# Mutational analysis of a minibinder against an S23 ribosomal protein

The target is an S23 ribosomal protein from an unclassified member of the Parcubacteria group; the sequence used may represent a single domain.

Target sequence: MWLNILPHFPKLTRYSLGEKINLSFIELAELILTAGFASREMKLPIIQKACLKLDVLKFFMRLAWELKAIDNKKFAPISAPLVEVGKMLGGWQKQLTKNSSY

The site is almost entirely helical. Its hydrophobic center includes target Phe25, Leu28, Ala29 and Ile32, together with Ile78, Pro81, Val85 and Trp92. Target Arg14, Tyr15, Glu19 and Asn22 form a more polar flank.

The starting design is a helical minibinder of 92 residues that meets this site mainly through helices 1 and 2.

Starting sequence: MSEKKRKDELNKILIQQLKPEKRIAEPLKKRIKSGDVGDDKPFRGLLMAFSSALYNFVEAIFIDDVDDEELKKEAKELLKLLKEVLKLLKKQ

Computed backbone of the complex, before any changes:
Amino acid sequence: MWLNILPHFPKLTRYSLGEKINLSFIELAELILTAGFASREMKLPIIQKACLKLDVLKFFMRLAWELKAIDNKKFAPISAPLVEVGKMLGGWQKQLTKNSSY
Amino acid sequence: MSEKKRKDELNKILIQQLKPEKRIAEPLKKRIKSGDVGDDKPFRGLLMAFSSALYNFVEAIFIDDVDDEELKKEAKELLKLLKEVLKLLKKQ
Repeated sequence: MWLNILPHFPKLTRYSLGEKINLSFIELAELILTAGFASREMKLPIIQKACLKLDVLKFFMRLAWELKAIDNKKFAPISAPLVEVGKMLGGWQKQLTKNSSY
Repeated sequence: MSEKKRKDELNKILIQQLKPEKRIAEPLKKRIKSGDVGDDKPFRGLLMAFSSALYNFVEAIFIDDVDDEELKKEAKELLKLLKEVLKLLKKQ
């Protein structure tokens, strides 16, 4: 039964999921910085890619929490600022789309 | 293949992943200090949220229950850099 596996799963799963989550953070960091310093016309497609990478990152974070690779006390402080990243990317995307309509 | 050996290989991969994050954080710190970021409030807010998420992730995953001293050292160096980035972003 999966319950009998859980004590060994968190440590090994933590490192494996840690690898995938860390890669997602790297890729998202590169997109955020690129968008921030890109010309106005180039920002929108970069921000759209950043939103997709954020969705992947949030998926792996959720999976790590559901598999108990990280507990609730560790998950919440990571998840909350990621939600804020999503709101800010979405707002930025909306701002750029609205301005280009003019 | 032993679980210990697989764990050591994964730790090496994780160490290699922390180095690019440090390389991103260092130039970002310099640009914040020079004022390049401070006037762009949406970008500054985004950087603050992202850096906070990354800080908390590295702390949660690579500090507690970690028995590899090199991985822990690399993670602590990144945490120090991210703390400095967050501090600089809050000042502006």

All structures and changes in binding described here are computed, not measured. Each round applies one or more mutations to the parent, the best binder up to that point, and is compared with it.

## Round 1: Lys7Phe, Leu14Phe, Phe50Leu

Lys7Phe, Leu14Phe and Phe50Leu together leave predicted binding about the same. On helix 1, Phe7 keeps the contact with target Tyr15 and adds Lys11 and Leu12, while Phe14 has the same partners as the leucine it replaces. On helix 2, the smaller Leu50 no longer reaches target Ile32. Gains and losses may cancel, and the starting design remains the parent.

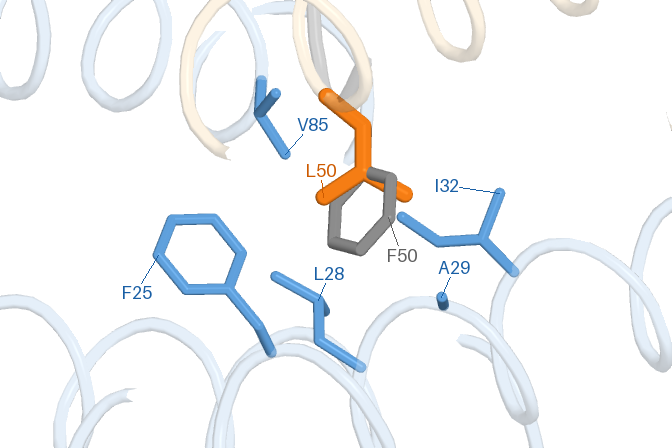
Phe50Leu near target Phe25, Leu28, Ala29 and Ile32, with the old side chain in gray, the new one in orange and target residues in blue. Only one of the repeated predictions is pictured each time, with dashes for its possible hydrogen bonds; the text follows the consensus of the predictions, so the two can differ.

## Round 2: Asn11Leu

With Asn11Leu, predicted binding is improved. The asparagine on helix 1 only grazes target Tyr15, whereas leucine rests against it, probably because a nonpolar side chain better suits the aromatic ring. Elsewhere, binder Val37 meets target Phe37, and binder Asp65 forms a salt bridge with target Lys74. This design becomes the parent.

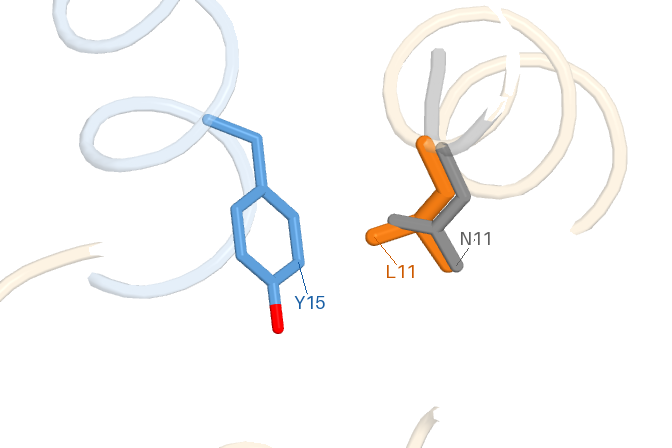
Asn11Leu beside target Tyr15.

## Round 3: Val37Ile, Phe57Asn, Asp64Lys

The combination of Val37Ile, Phe57Asn and Asp64Lys is strongly disfavored by the calculation. Binder Phe57 spans target Gly18, Ile21, Asn22, Phe25 and Ile78, of which the small, polar asparagine retains only Phe25 and Ile78. In the binder's loops, Lys64 loses a backbone hydrogen bond to target Arg14 and brings positive charge next to target Lys74, while Ile37 still touches target Phe37. Lost aromatic packing and charge repulsion are both plausible causes. The parent is retained.

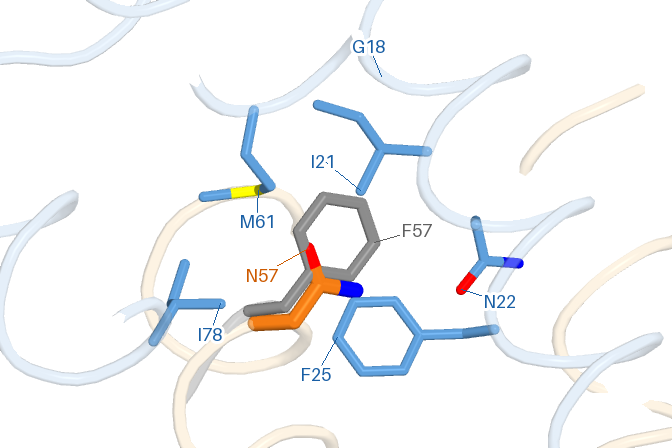
Phe57Asn among target Gly18, Ile21, Asn22, Phe25 and Ile78.

## Round 4: Leu47Phe

Leu47Phe produces a large predicted loss and is discarded. The leucine on helix 2 lies just within reach of target Ile32 and Leu33, and phenylalanine engages both more fully. However, binder Gln17 loses its hydrogen bond to target Asn22. The local contacts do not explain the loss, although the bulkier ring may alter how the helices sit on the target.

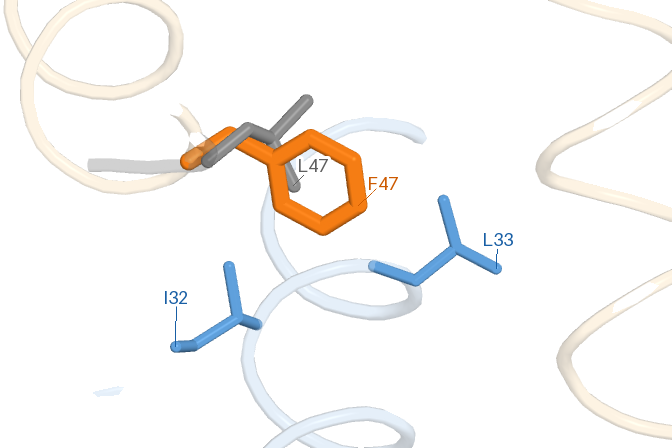
Leu47Phe next to target Ile32 and Leu33.

## Round 5: Leu18Asn

The Leu18Asn variant is expected to be a much weaker binder. Binder Leu18 makes only marginal contact with target Asn22, and asparagine meets target Ile26 instead. Helix 1 gains some polar contacts, but its Lys7 leaves target Tyr15, its Leu14 leaves target Glu19, and its Gln17 no longer hydrogen-bonds to target Asn22. The leucine may therefore help position the helix, and it stays in the parent.

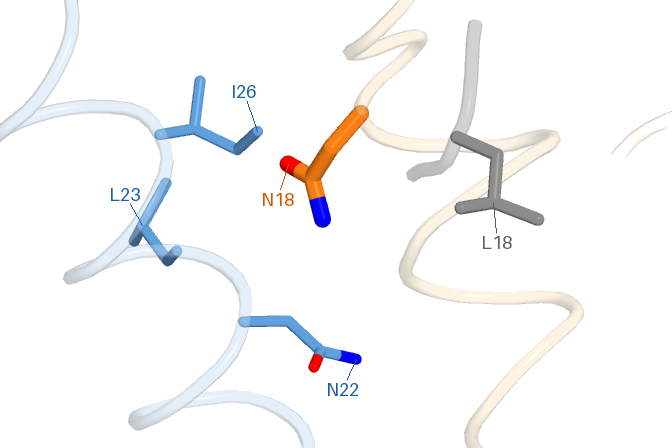
Leu18Asn near target Asn22, Leu23 and Ile26, with the old binder laid onto the new pose.

## Round 6: Gln17Lys, Phe43Leu, Asp64Asn

Predicted binding is sharply reduced by Gln17Lys, Phe43Leu and Asp64Asn. Binder Lys17 lacks the glutamine's hydrogen bonds to target Asn22 and the Glu19 backbone. Binder Leu43 keeps target Gly36 and Trp92 but gives up Ile32, Leu33 and Phe37, and binder Asn64 loses hold of target Arg14 and Lys74. The pose also shifts, with helix 1 shedding contacts to target Tyr15. No single mutation can be blamed, and the set is dropped.

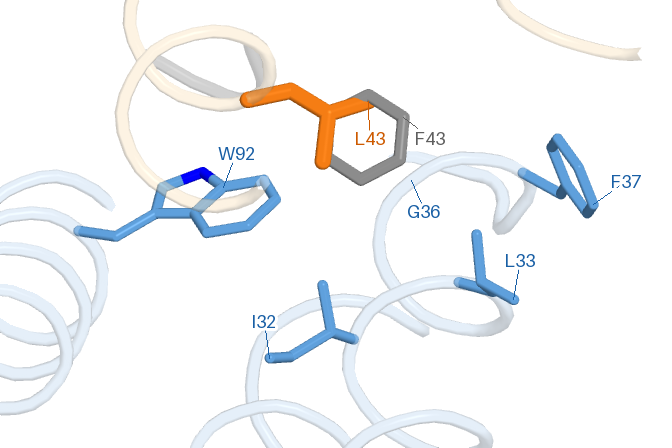
Phe43Leu with target Ile32, Leu33, Gly36, Phe37 and Trp92.

## Round 7: Pro27Val, Phe43Leu, Ala60Leu

Together, Pro27Val, Phe43Leu and Ala60Leu give a predicted gain. On helix 2, Leu60 loses the alanine's backbone hydrogen bond to target Arg14 but extends beyond target Lys74 to the nonpolar Pro77 and Ile78. Binder Val27 brushes target Leu33 and replaces a proline that may strain helix 1. Binder Leu43 retains only target Gly36, so the ring's wider contacts appear dispensable in this combination. Individual contributions are unresolved, and all three mutations enter the parent.

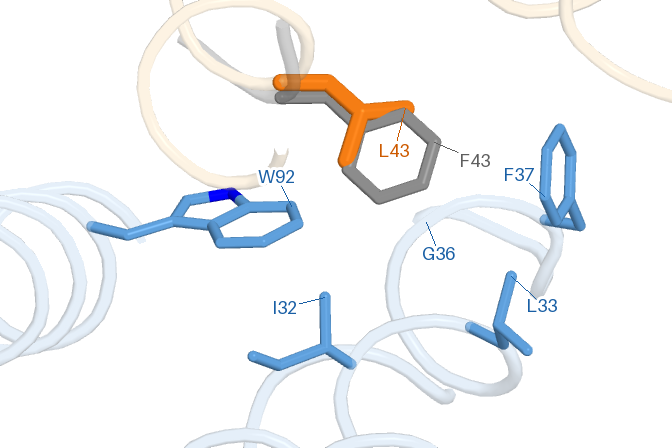
Phe43Leu beside target Gly36, with Ile32, Leu33, Phe37 and Trp92 also drawn.

## Round 8: Phe50Val

Phe50Val makes predicted binding much weaker. From helix 2, the phenylalanine covers target Phe25, Leu28, Ala29 and Ile32, whereas valine reaches only Leu28 and Val85. Valine is probably too short to fill this hydrophobic center. Leucine, tolerated alongside other mutations in round 1, preserves more of the contacts. The parent keeps Phe50.

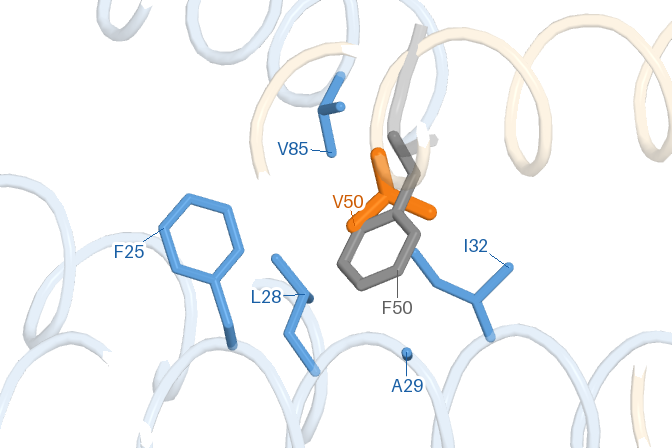
Phe50Val among target Phe25, Leu28, Ala29, Ile32 and Val85.

## Round 9: Gln17Arg

The calculation disfavors Gln17Arg, which is not kept. Arginine forms a salt bridge with target Glu19 and still touches Ile26, but it forfeits the hydrogen bonds to target Asn22 and the Glu19 backbone. Binder Glu21 also loses its hydrogen bond to target Asn22. A neutral amide, able both to donate and to accept hydrogen bonds, seems to suit this spot better than a complementary charge.

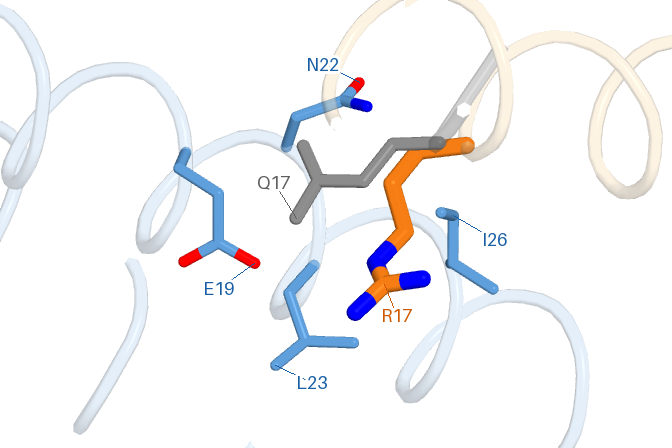
Gln17Arg facing target Glu19, Asn22, Leu23 and Ile26.

## Round 10: Leu54Arg

Predicted binding is essentially unchanged by Leu54Arg. Arginine preserves this helix 2 position's contact with target Phe25 and adds a hydrogen bond to target Asn22. That gain may be offset by the loss of hydrogen bonds from binder Glu21 to target Asn22 and from binder Gln17 to the target Glu19 backbone. The parent stands.

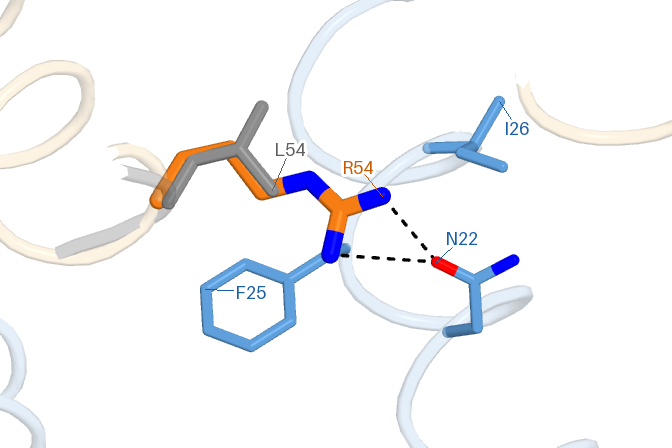
Leu54Arg near target Asn22, Phe25 and Ile26.

## Round 11: Leu18Asn, Leu46Ala, Asn56Ser

Combining Leu18Asn, Leu46Ala and Asn56Ser brings a large predicted loss. Binder Leu46 sits among target Ile32, Val85, Met88, Leu89 and Trp92; alanine reaches only Trp92, probably leaving a hydrophobic gap. Binder Ser56 loses the hydrogen bond to the target Pro77 backbone. Neither residue at binder position 18 contacts the target consistently, but Leu18Asn is strongly disfavored alone in round 5, so the cost of Leu46Ala is uncertain. None is carried forward.

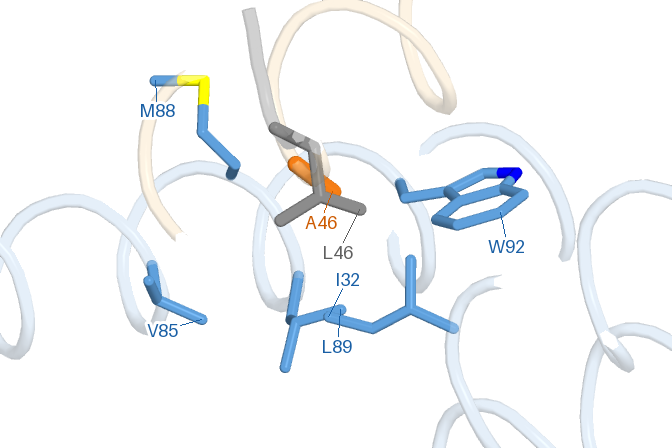
Leu46Ala among target Ile32, Val85, Met88, Leu89 and Trp92.

## Round 12: Lys7Asp, Ile24Val, Ala53Gln

A design with Lys7Asp, Ile24Val and Ala53Gln is expected to be a far weaker binder and is set aside. It cannot be placed reliably on the target, so its contacts are unknown. In the parent, Lys7 lies against target Tyr15, Ile24 against target Ile26 and Ala29, and Ala53 against target Phe25, Pro81 and Leu82. Glutamine may be too large and polar for the alanine's space, though the other mutations could also contribute.

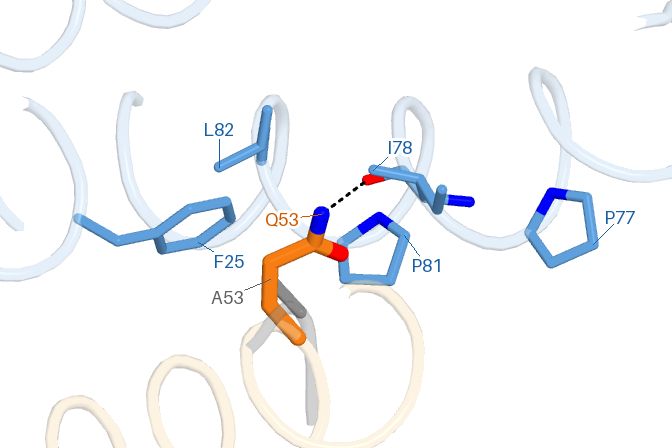
Ala53Gln with target Phe25, Pro77, Ile78, Pro81 and Leu82.

## Round 13: Asn56Ser

On its own, Asn56Ser has little effect on predicted binding. Serine packs less against target Pro77 but keeps the hydrogen bond to its backbone and the contact with target Ile78. This suggests that the loss in round 11 stems mainly from the other mutations. The parent retains Asn56.

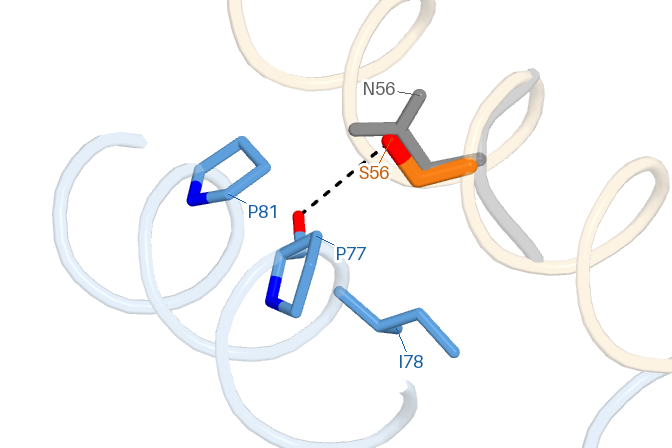
Asn56Ser beside target Pro77, Ile78 and Pro81.

## Round 14: Ala49Gly, Leu54Tyr, Ile61Thr

With Ala49Gly, Leu54Tyr and Ile61Thr, all on helix 2, predicted binding is weaker. Binder Thr61 loses the isoleucine's contact with target Ile78. Binder Gly49, like alanine, only skims the target, but may destabilize the helix. Binder Tyr54 stays on target Phe25 and hydrogen-bonds to target Asn22, while helix 1 loses the same hydrogen bonds as in round 10. That earlier exchange is neutral, which tentatively points to the other two mutations. The set is rejected.

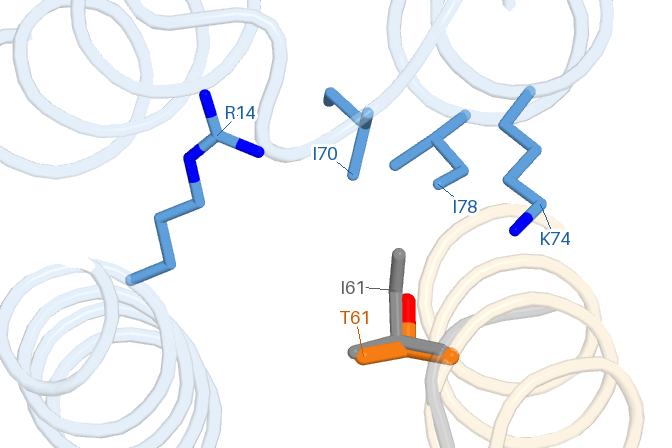
Ile61Thr near target Arg14, Ile70, Lys74 and Ile78.

## Round 15: Leu11Gly

Leu11Gly reduces predicted binding and is not adopted. Glycine removes the contact with target Tyr15, and hydrogen bonds from binder Gln17 to the target Glu19 backbone and from binder Glu21 to target Asn22 also disappear. As in round 2, a nonpolar side chain appears useful here, and glycine's flexibility may add to the cost.

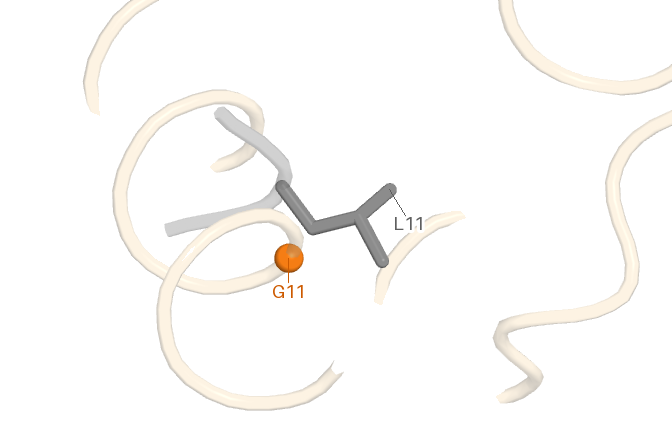
Leu11Gly, with the old binder laid onto the new pose and no target residue close enough to draw.

## Round 16: Pro20Thr

Pro20Thr is favored by the calculation. Proline scarcely reaches target Ile26, whereas threonine settles against it and restores a backbone amide hydrogen that may regularize helix 1. Binder Pro42, Leu47 and Phe62 gain contacts with target Trp92, Ile32 and Gly18, respectively. The hydrogen bond from binder Glu21 to target Asn22 is lost and so appears nonessential. This design becomes the parent.

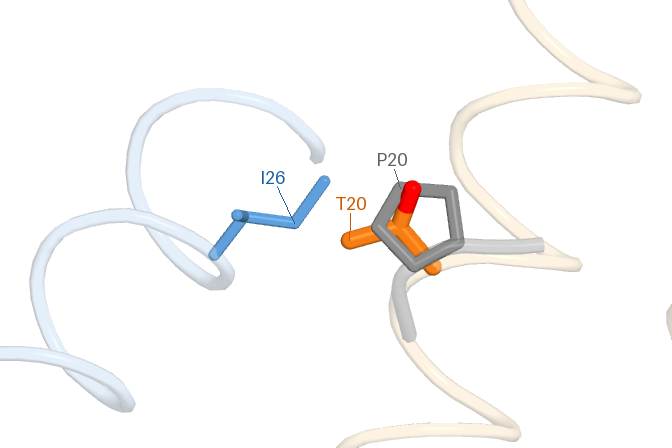
Pro20Thr next to target Ile26.

## Round 17: Asn56Ser

In the new parent, Asn56Ser leaves predicted binding about level. Serine again maintains the hydrogen bond to the target Pro77 backbone and the contact with target Ile78. In the loop, a salt bridge from binder Asp65 to target Arg14 appears as one from binder Asp67 to target Lys11 disappears. The mutation is not kept.

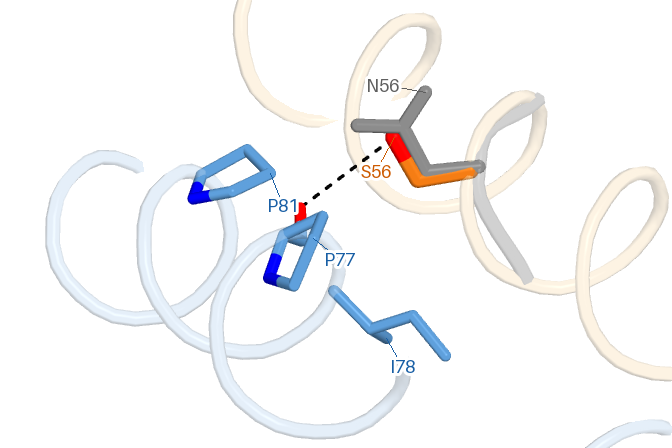
Asn56Ser with target Pro77, Ile78 and Pro81.

## Round 18: Asp40Pro, Ser52Lys, Asn56Ser

Asp40Pro, Ser52Lys and Asn56Ser yield no clear predicted gain or loss. Binder Pro40 gives up only a faint loop contact with target Gly36, Lys52 rests on target Pro81 as serine does, and Ser56 keeps its hydrogen bond. Contacts lost elsewhere, including that of binder Lys7 with target Tyr15, carry no evident net cost. The parent is unchanged.

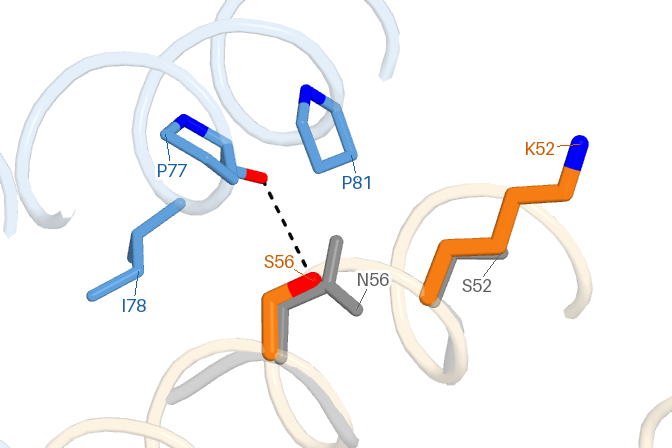
Asn56Ser and Ser52Lys near target Pro77, Ile78 and Pro81.

## Final design

The best design is that of round 16, which carries Asn11Leu, Pro20Thr, Pro27Val, Phe43Leu and Ala60Leu. Its interface is modelled with confidence, and its predicted binding is much stronger than that of the starting design.

Final sequence: MSEKKRKDELLKILIQQLKTEKRIAEVLKKRIKSGDVGDDKPLRGLLMAFSSALYNFVELIFIDDVDDEELKKEAKELLKLLKEVLKLLKKQ

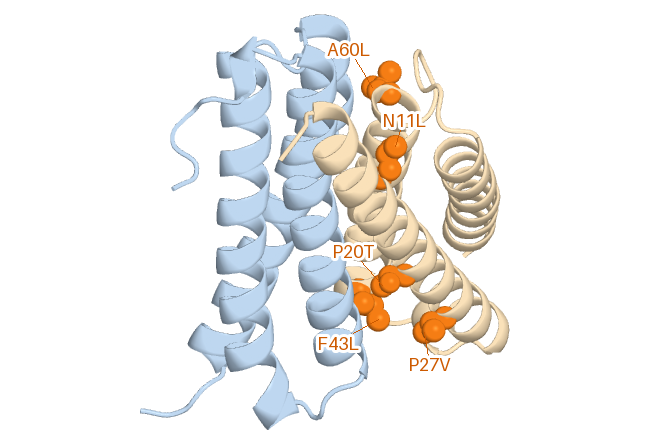
The final complex, with the target in pale blue, the binder in pale orange and side chains that differ from the start as orange spheres.

## What the target wants from a binder

The predictions favor a hydrophobic face on helix 2 with side chains sized to the site. Binder Phe50 covers the center around target Phe25 and Ile32 and has the most direct support. Binder Leu46, a small Ala53, an aromatic Phe57 and Leu60 complete the face, although these are tested only in combinations.

On helix 1, the predictions favor Leu11 against target Tyr15, the Gln17 amide bonded to target Asn22 and the Glu19 backbone, and Thr20 rather than proline against target Ile26. Binder Leu18 is preferred to asparagine despite having little target contact. Helix 2 offers some latitude, accepting arginine at position 54 and serine at 56 without predicted benefit.

The calculations argue against shrinking binder Phe50 to valine, enlarging Leu47 to phenylalanine, placing a positive charge at position 17 or putting glycine at 11. Less directly, they also disfavor truncating binder Leu46 or introducing polar side chains at positions 53 and 57.